Minibinder design against an IPExxxVDY family protein from Hymenobacter

Target sequence: MTNSIITFSAAYDDGLGIFDVTIRHRAIEAHMHFYGEPDAWNQFGKQLLSFPRSAVDCVTFEAGSNAQDQDFLILQAYCYNAGGHSALKVVVADNHNDPSRYRLEFSIPAEPASLNKLGRLLSGWQIENNSEIVWEAQVS

Starting binder sequence: MTKEERKAAHFAKALKYSKKAARIEGKKNGIKASDEDIEVTLLDSTVNPNGTTYVFTFRVVGDGRTLIKTITFVRRPDNN

In silico complex, binder last:
């Protein structure tokens, strides 16, 4: 039994957040690097605290752009049936030309409580005090 | 403050930090450059629930080398 794991890493440099995300799911390992304000992940975390507000709720984090030569990340919590079952959608792409181009797209099954826990981890994350958080997806 | 003034301030901050990020990227690649040798240009911006993503292209020139890359910068939501 292998649960999916996301590692959020950050460095702080005088008001600048320097972020890395590593996602391990089955045989896939994906990486994304971006910059932002120190609270970039806090805002996404806050929205996850009350997920799902309905059976069609979704909460999305996007970084970059799905355009030529641009890195792109999506993390999206969503419900995939009326029973309240949920997952975290992951898209990671670099949008370079062939042969360097890659795109990964998959979903990590995770129960609402597990996504709410991700919300608590991210919403409370002060990157100047703690350089890393780890979330392990729980299905049940 | 007007909406236009808020948008301009929001972008100016993103640009300021993207220039800092460009210097960091240059150092990672072994390029020693002065501020005049660093150019940062906006390629795209996208408003989404977690804030605004700015994508900048930067050019850093030094030691006979040129580095051209993109930087992704995520800024908190503009809810004001």
């Amino acid at each position: 039994m292998t649960n999916s794991i996301i590692t959020f890493s950050a460095a702080y440099d005088d008001g600048l957040g320097i972020f890395d995300v590593t996602i391990r799911h089955r045989a896939i390992e994906a990486h994304m690097h971006f910059y932002g304000e120190p609270d970039a992940w806090n805002q996404f975390g806050k929205q996850l605290l009350s997920f799902p507000r309905s059976a069609v709720d979704c909460v999305t984090f996007e970084a970059g752009s799905n355009a030529q030569d641009q890195d792109f990340l999506i993390l999206q919590a969503y419900c995939y049936n009326a029973g309240g079952h949920s997952a975290l959608k992951v898209v990671v792409a670099d949008n370079h030309n062939d042969p360097s181009r890659y795109r990964l797209e998959f979903s990590i099954p995770a129960e609402p409580a597990s996504l709410n826990k991700l919300g608590r981890l991210l919403s409370g994350w002060q990157i100047e005090n703690n350089s890393e958080i780890v979330w392990e997806a729980q299905v049940s | 403050m007007t909406k236009e003034e808020r948008k301009a301030a929001h972008f100016a901050k993103a640009l300021k930090y993207s220039k800092k990020a460009a210097r960091i990227e240059g150092k990672k690649n072994g390029i020693k450059a002065s501020d005049e040798d660093i150019e940062v240009t906006l390629l795209d911006s996208t408003v989404n629930p977690n804030g605004t993503t700015y994508v900048f292209t930067f050019r850093v020139v030094g030691d006979g080398r040129t580095l051209i890359k993109t930087i992704t910068f995520v800024r908190r939501p503009d809810n004001n």

All structures and effects on binding described here were computed rather than measured.

Trial 1. The N48D variant showed poorer predicted binding than the starting design, which remained the template (the best design so far). Asn48, in the binder's first strand, had only grazed target Glu62, and Asp48 made no lasting contact. A carboxylate so near a glutamate may have been repelled. Elsewhere, the salt bridge from binder Lys13 to target Glu37 and the hydrogen bond from binder Asp44 to target Ser65 disappeared.

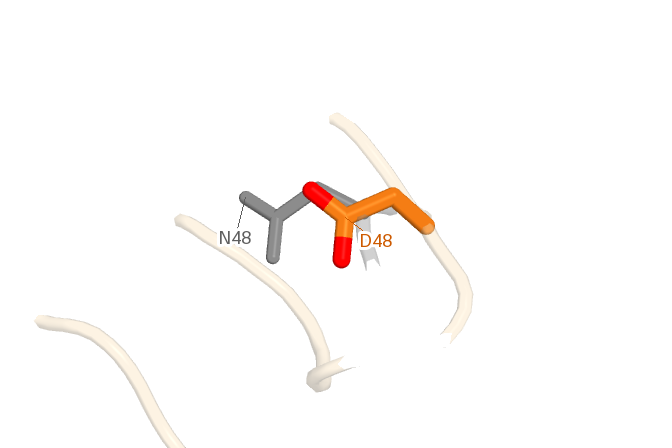
N48D with the old binder laid onto the new pose, the old side chain gray and the new one orange; target residues, blue in the close-ups, are too distant to appear here. In every panel, a dashed line is a polar contact in that particular model; the text follows the consensus of the predictions, so the two can differ.

Trial 2. With Y17L in place, the target was predicted to be engaged better than by the template, and the replacement was carried forward. Tyr17, in the binder's first helix, had rested against target Gly15 and Leu16, and Leu17 kept the same partners. A smaller aliphatic side chain may have fitted this patch more easily than an aromatic ring. Binder Phe73 also gained contact with target Glu37.

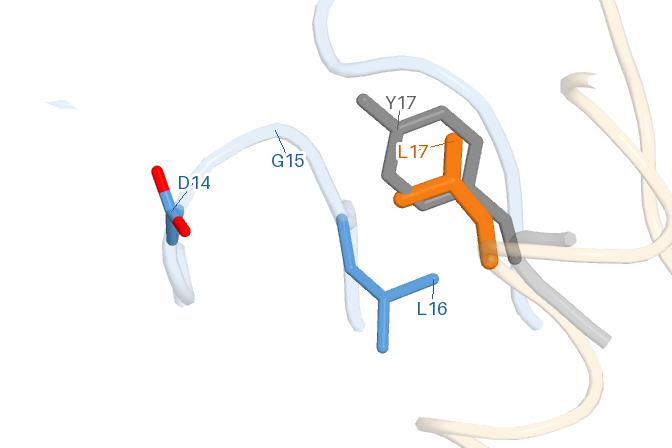
Y17L beside target Asp14, Gly15 and Leu16.

Trial 3. The binder with V74I was expected to bind less avidly than the template and was dropped. Val74, in the binder's third strand, sat among target Phe34, Ala40, Phe61 and Ala63 and made backbone hydrogen bonds with target Tyr35 and Glu37. Ile74 preserved all of this, but binder Thr53 lost contact with target Ala63. Valine probably already filled this hydrophobic pocket, leaving little room for another carbon.

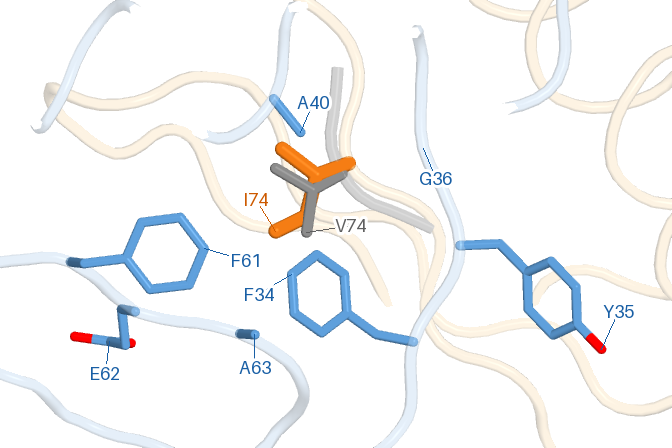
V74I among target Phe34, Ala40, Phe61 and Ala63.

Trial 4. The variant with N50S and P77N showed better predicted binding and became the template. Both positions lay in binder loops. Asn50 had touched target Phe61 and hydrogen-bonded to the backbone of target Glu62, whereas the shorter Ser50 touched target Phe44 and bonded to the backbone of target Thr60. Pro77 had leaned on target Gln43, and Asn77 made a backbone hydrogen bond to it, perhaps helped by the release of proline's ring constraint. Neither replacement was tried alone, so the gain belonged to the pair.

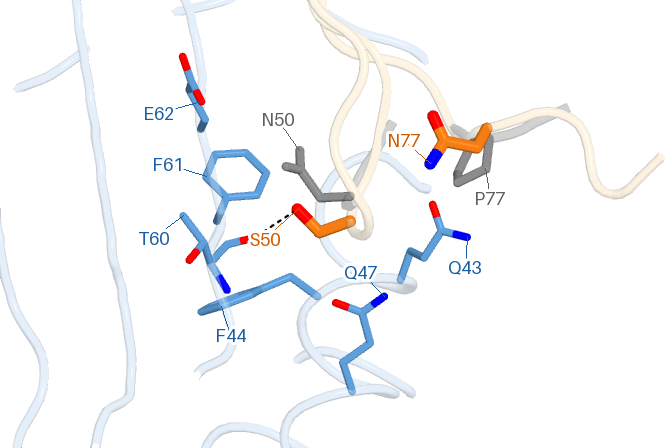
N50S and P77N with target Gln43, Phe44, Gln47, Thr60, Phe61 and Glu62.

Trial 5. With K28R and R75M in place, the target was engaged about as well as by the template in the model, and neither was kept. Lys28, in the binder's first helix, had hydrogen-bonded to target His33, while Arg28 merely lay against it. In the third strand, Met75 rested on target Glu37 as Arg75 had. Unless the effects cancelled, neither that hydrogen bond nor the charge at position 75 seemed essential.

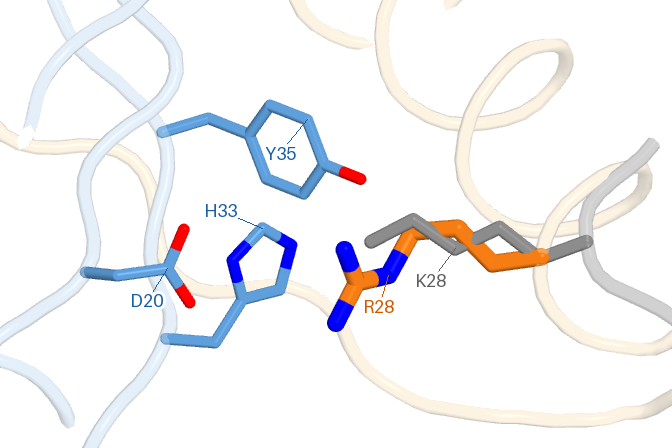
K28R near target Asp20, His33 and Tyr35.

Trial 6. The binder with I71F was expected to bind less avidly than the template and was set aside. Both Ile71 and Phe71, in the binder's third strand, lay against target Tyr35, so the ring found no new partner. Binder Thr53, in the second strand, lost its packing against target Ala63 and Gly64, suggesting that the extra bulk shifted the binder's sheet.

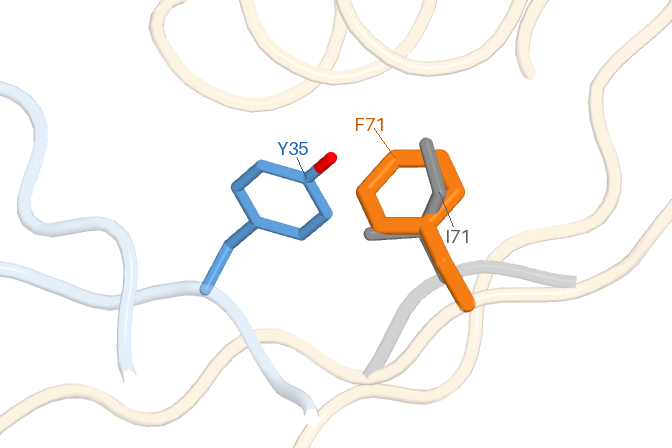
I71F beside target Tyr35.

Trial 7. The variant with A21Y and E25I showed far poorer predicted binding, and the template stood. In the binder's first helix, Ala21 had nestled against target Tyr35. Tyr21 instead reached target Gly15 and Leu16, hydrogen-bonding to the Gly15 backbone, while binder Leu17 lost contact with both. Ile25 still touched target Tyr35 but could not make the hydrogen bonds of Glu25 to that residue and target His33. Crowding at position 21, the lost bonds, or both could have been responsible.

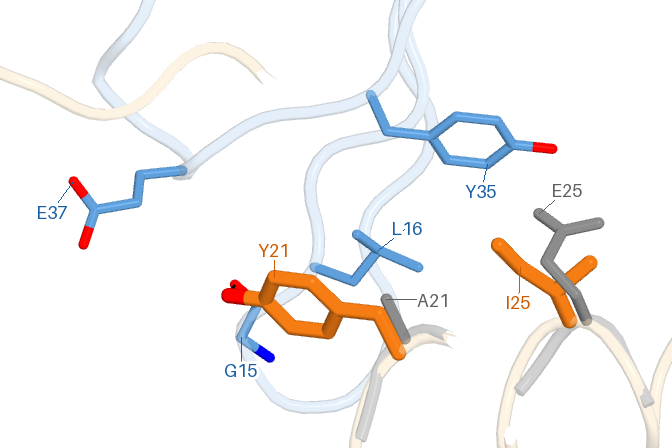
A21Y and E25I near target Gly15, Leu16, Tyr35 and Glu37, with the old binder laid onto the new pose.

Trial 8. With A21N and I24V in place, the target was predicted to be engaged far worse than by the template, and both were discarded. In the template's first helix, Ala21 had contacted target Tyr35 and Ile24 target Ile18. The variant could not be placed reliably on the target, so its contacts were unknown. A larger polar residue at position 21 and a shorter one at 24 may each have spoiled the nonpolar fit.

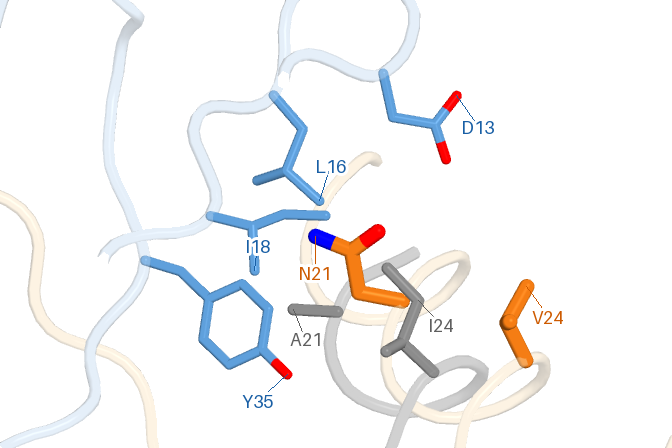
A21N and I24V near target Asp13, Leu16, Ile18 and Tyr35, with the variant laid onto the earlier design's pose.

Trial 9. The binder with A21V was expected to bind far less avidly than the template, so alanine stayed. Val21 kept the contact with target Tyr35 and added target Leu16, but hydrogen bonds from binder Glu25 to target His33 and from binder Asp44 to target Ser65 were lost. This single replacement showed that modest enlargement here was enough for a large predicted penalty. The helix probably needed a small residue to sit close to the target, which also fitted trials 7 and 8.

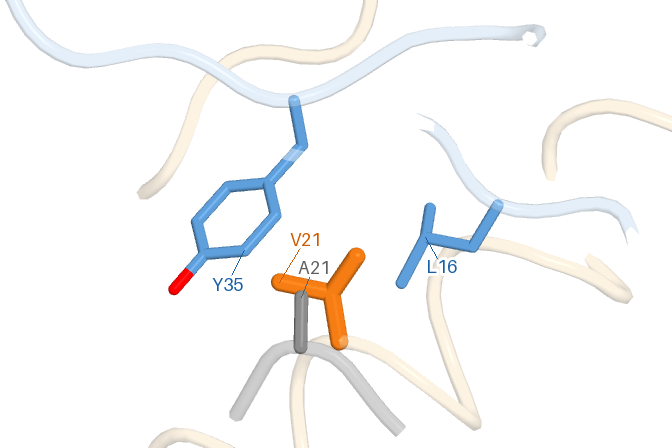
A21V beside target Leu16 and Tyr35.

Trial 10. The F73Y variant showed essentially unchanged predicted binding and was not adopted. Phe73, in the binder's third strand, lay along target Tyr35, Gly36 and Glu37, and Tyr73 did the same. The added hydroxyl made no hydrogen bond to the target and appeared simply to be tolerated.

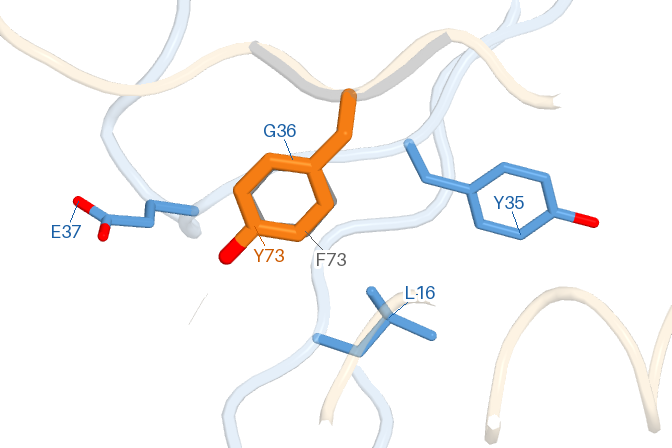
F73Y with target Leu16, Tyr35, Gly36 and Glu37.

Trial 11. With K20F and L43M in place, the modelled target was engaged worse than by the template, which was retained. Lys20, in the binder's first helix, had formed salt bridges with target Asp13 and Asp14 and hydrogen bonds to their backbones. Phe20 touched both aspartates but could offer neither interaction, and binder Leu17 came away from target Gly15 and Leu16. In the first strand, Met43 only brushed target Gln70, where Leu43 had rested. Losing the charge at an acidic patch was a plausible cause, though the replacements were not separated.

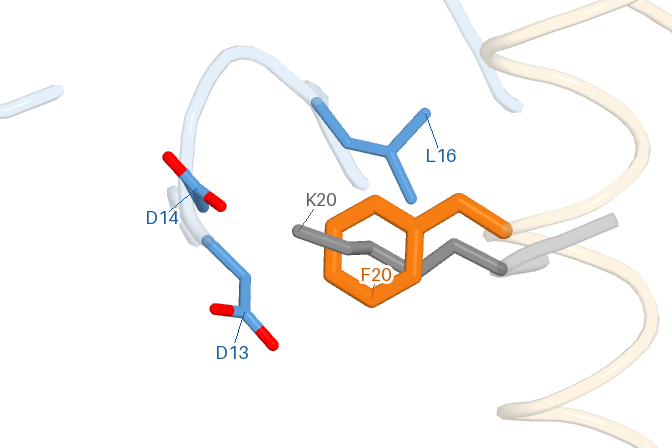
K20F beside target Asp13, Asp14 and Leu16.

Trial 12. The binder with P49A and R75M was expected to bind about as avidly as the template, and neither was carried forward. Pro49, in a binder loop, had made a backbone hydrogen bond to target Gln47, whereas Ala49 only skimmed target Gln43 and Gln47. Met75 again kept the contact with target Glu37. Binder Arg76 gained a backbone hydrogen bond to target Glu37, which may have offset the loss.

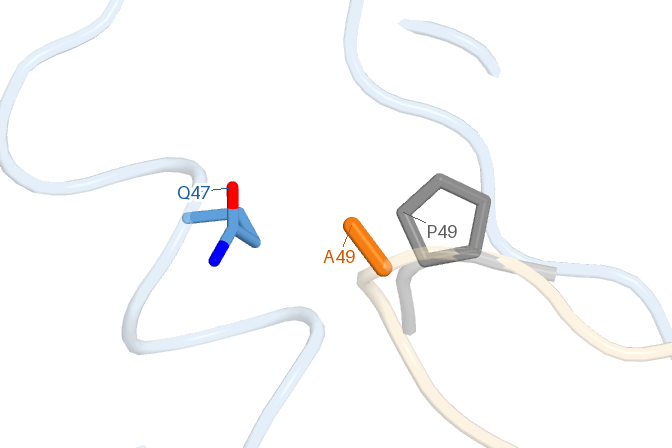
P49A near target Gln47.

Trial 13. The N77I variant showed poorer predicted binding and was dropped. The backbone hydrogen bond from binder Asn77 to target Gln43 vanished, and Ile77 found no stable partner. Since the bond had involved the backbone, the branched, nonpolar side chain may have acted by changing the loop's preferred shape.

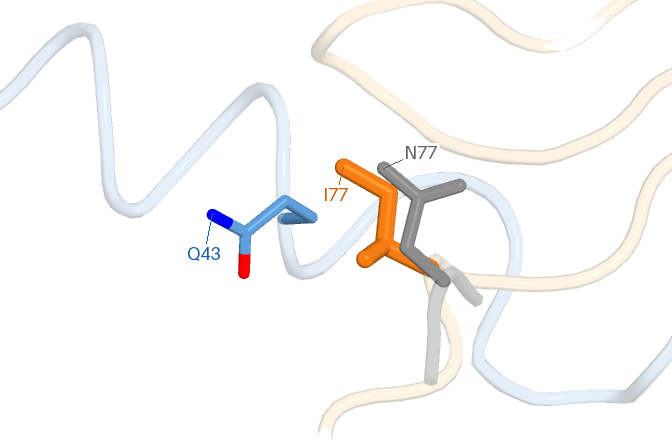
N77I near target Gln43.

Trial 14. With L17F and V55T in place, the target was predicted to be engaged far worse than by the template, and neither was kept. Binder Phe17 touched target Gly15 and Leu16, as Leu17 had. In the binder's second strand, Val55 had contacted target Gly64 and Gln70, while Thr55 gave up Gly64 and added a hydrogen bond to Gln70. An aromatic ring at position 17 had also fared worse than leucine in trial 2, but the polar Thr55 may have contributed. The contacts did not explain the size of the drop.

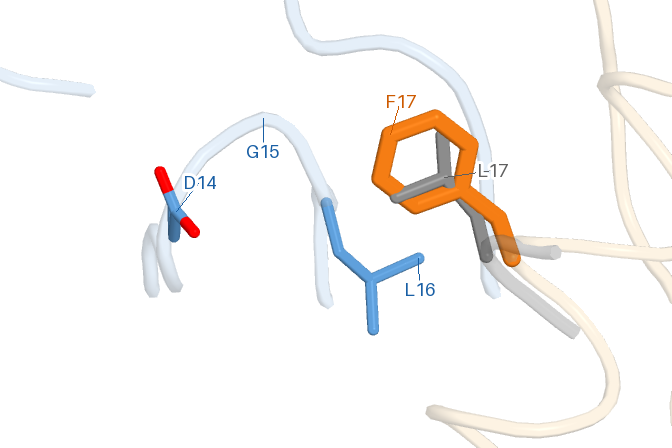
L17F beside target Asp14, Gly15 and Leu16.

Trial 15. The binder with E25R and N48K was expected to bind about as avidly as the template, which stayed in place. In the binder's first helix, Arg25 still lay against target Tyr35 but lacked the hydrogen bonds of Glu25 to target His33 and Tyr35. In the first strand, Lys48 turned a glancing contact with target Glu62 into a salt bridge. That gain may have balanced the loss, or both may have mattered little.

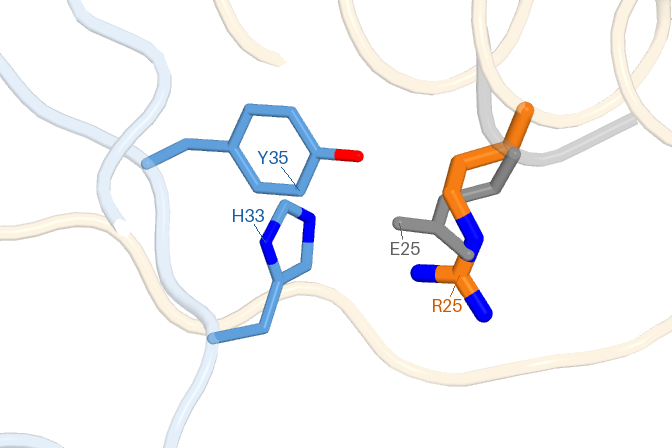
E25R beside target His33 and Tyr35.

Trial 16. The S50Y variant showed poorer predicted binding and was not kept. Binder Ser50 had touched target Phe44 and hydrogen-bonded to the backbone of target Thr60. Tyr50 gave up both interactions, instead lying against target Thr60 and Glu62 and bonding to Glu62. Neighboring binder Pro49 lost its hydrogen bond to target Gln47, suggesting that the large ring displaced the loop.

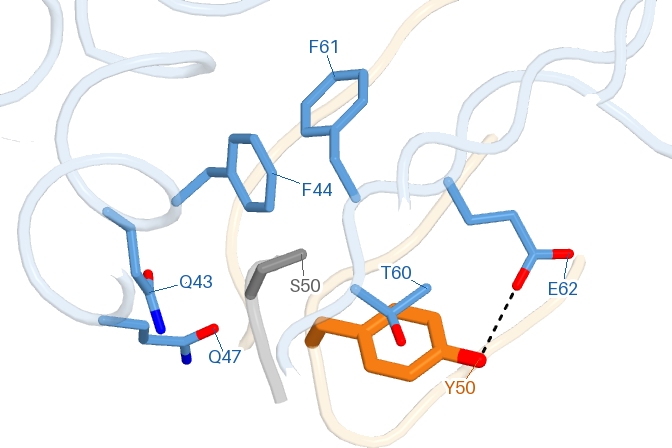
S50Y with target Gln43, Phe44, Gln47, Thr60, Phe61 and Glu62.

The best design came from trial 4 and carried Y17L, N50S and P77N. It was predicted to bind far better than the starting design, with a confidently modelled interface.

Final binder sequence: MTKEERKAAHFAKALKLSKKAARIEGKKNGIKASDEDIEVTLLDSTVNPSGTTYVFTFRVVGDGRTLIKTITFVRRNDNN

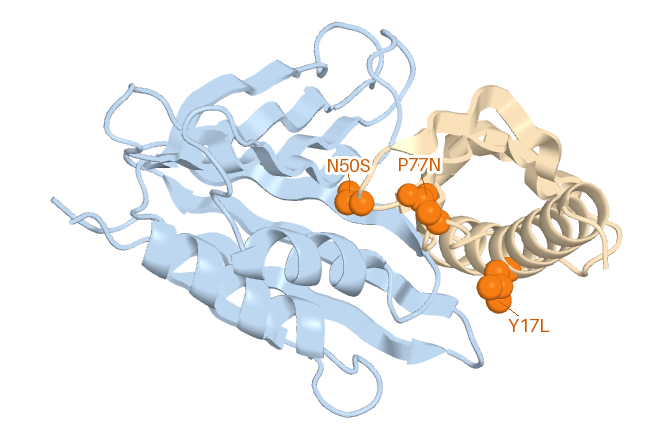
The final complex, with the target pale blue, the binder pale orange and the side chains that differ from the start as orange spheres.

The predictions favored a binder whose third strand paired with the target backbone, through Thr72 and Val74, at target Tyr35 and Glu37. Binder position 74 preferred valine to isoleucine in the pocket formed by target Phe34, Ala40, Phe61 and Ala63. Position 71 preferred isoleucine to phenylalanine, while position 73 accepted phenylalanine or tyrosine and position 75 appeared not to need a charge.

On the binder's first helix, the predictions favored alanine at 21 against target Tyr35 and leucine at 17 against target Gly15 and Leu16. Lysine at 20, facing target Asp13 and Asp14, and isoleucine at 24, against target Ile18, looked worth keeping, though each was changed only in a pair. In the binder's loops, the favored combination was a small polar serine at 50, near target Phe44 and Thr60, and asparagine at 77, near target Gln43.

The clearest thing to avoid was added bulk at binder position 21, followed by larger side chains at 50, 71 and 74, aromatic rings at 17, isoleucine at 77, and aspartate at 48 near target Glu62. Overall, the predictions favored compact side chains that left the surrounding hydrogen bonds and packing intact.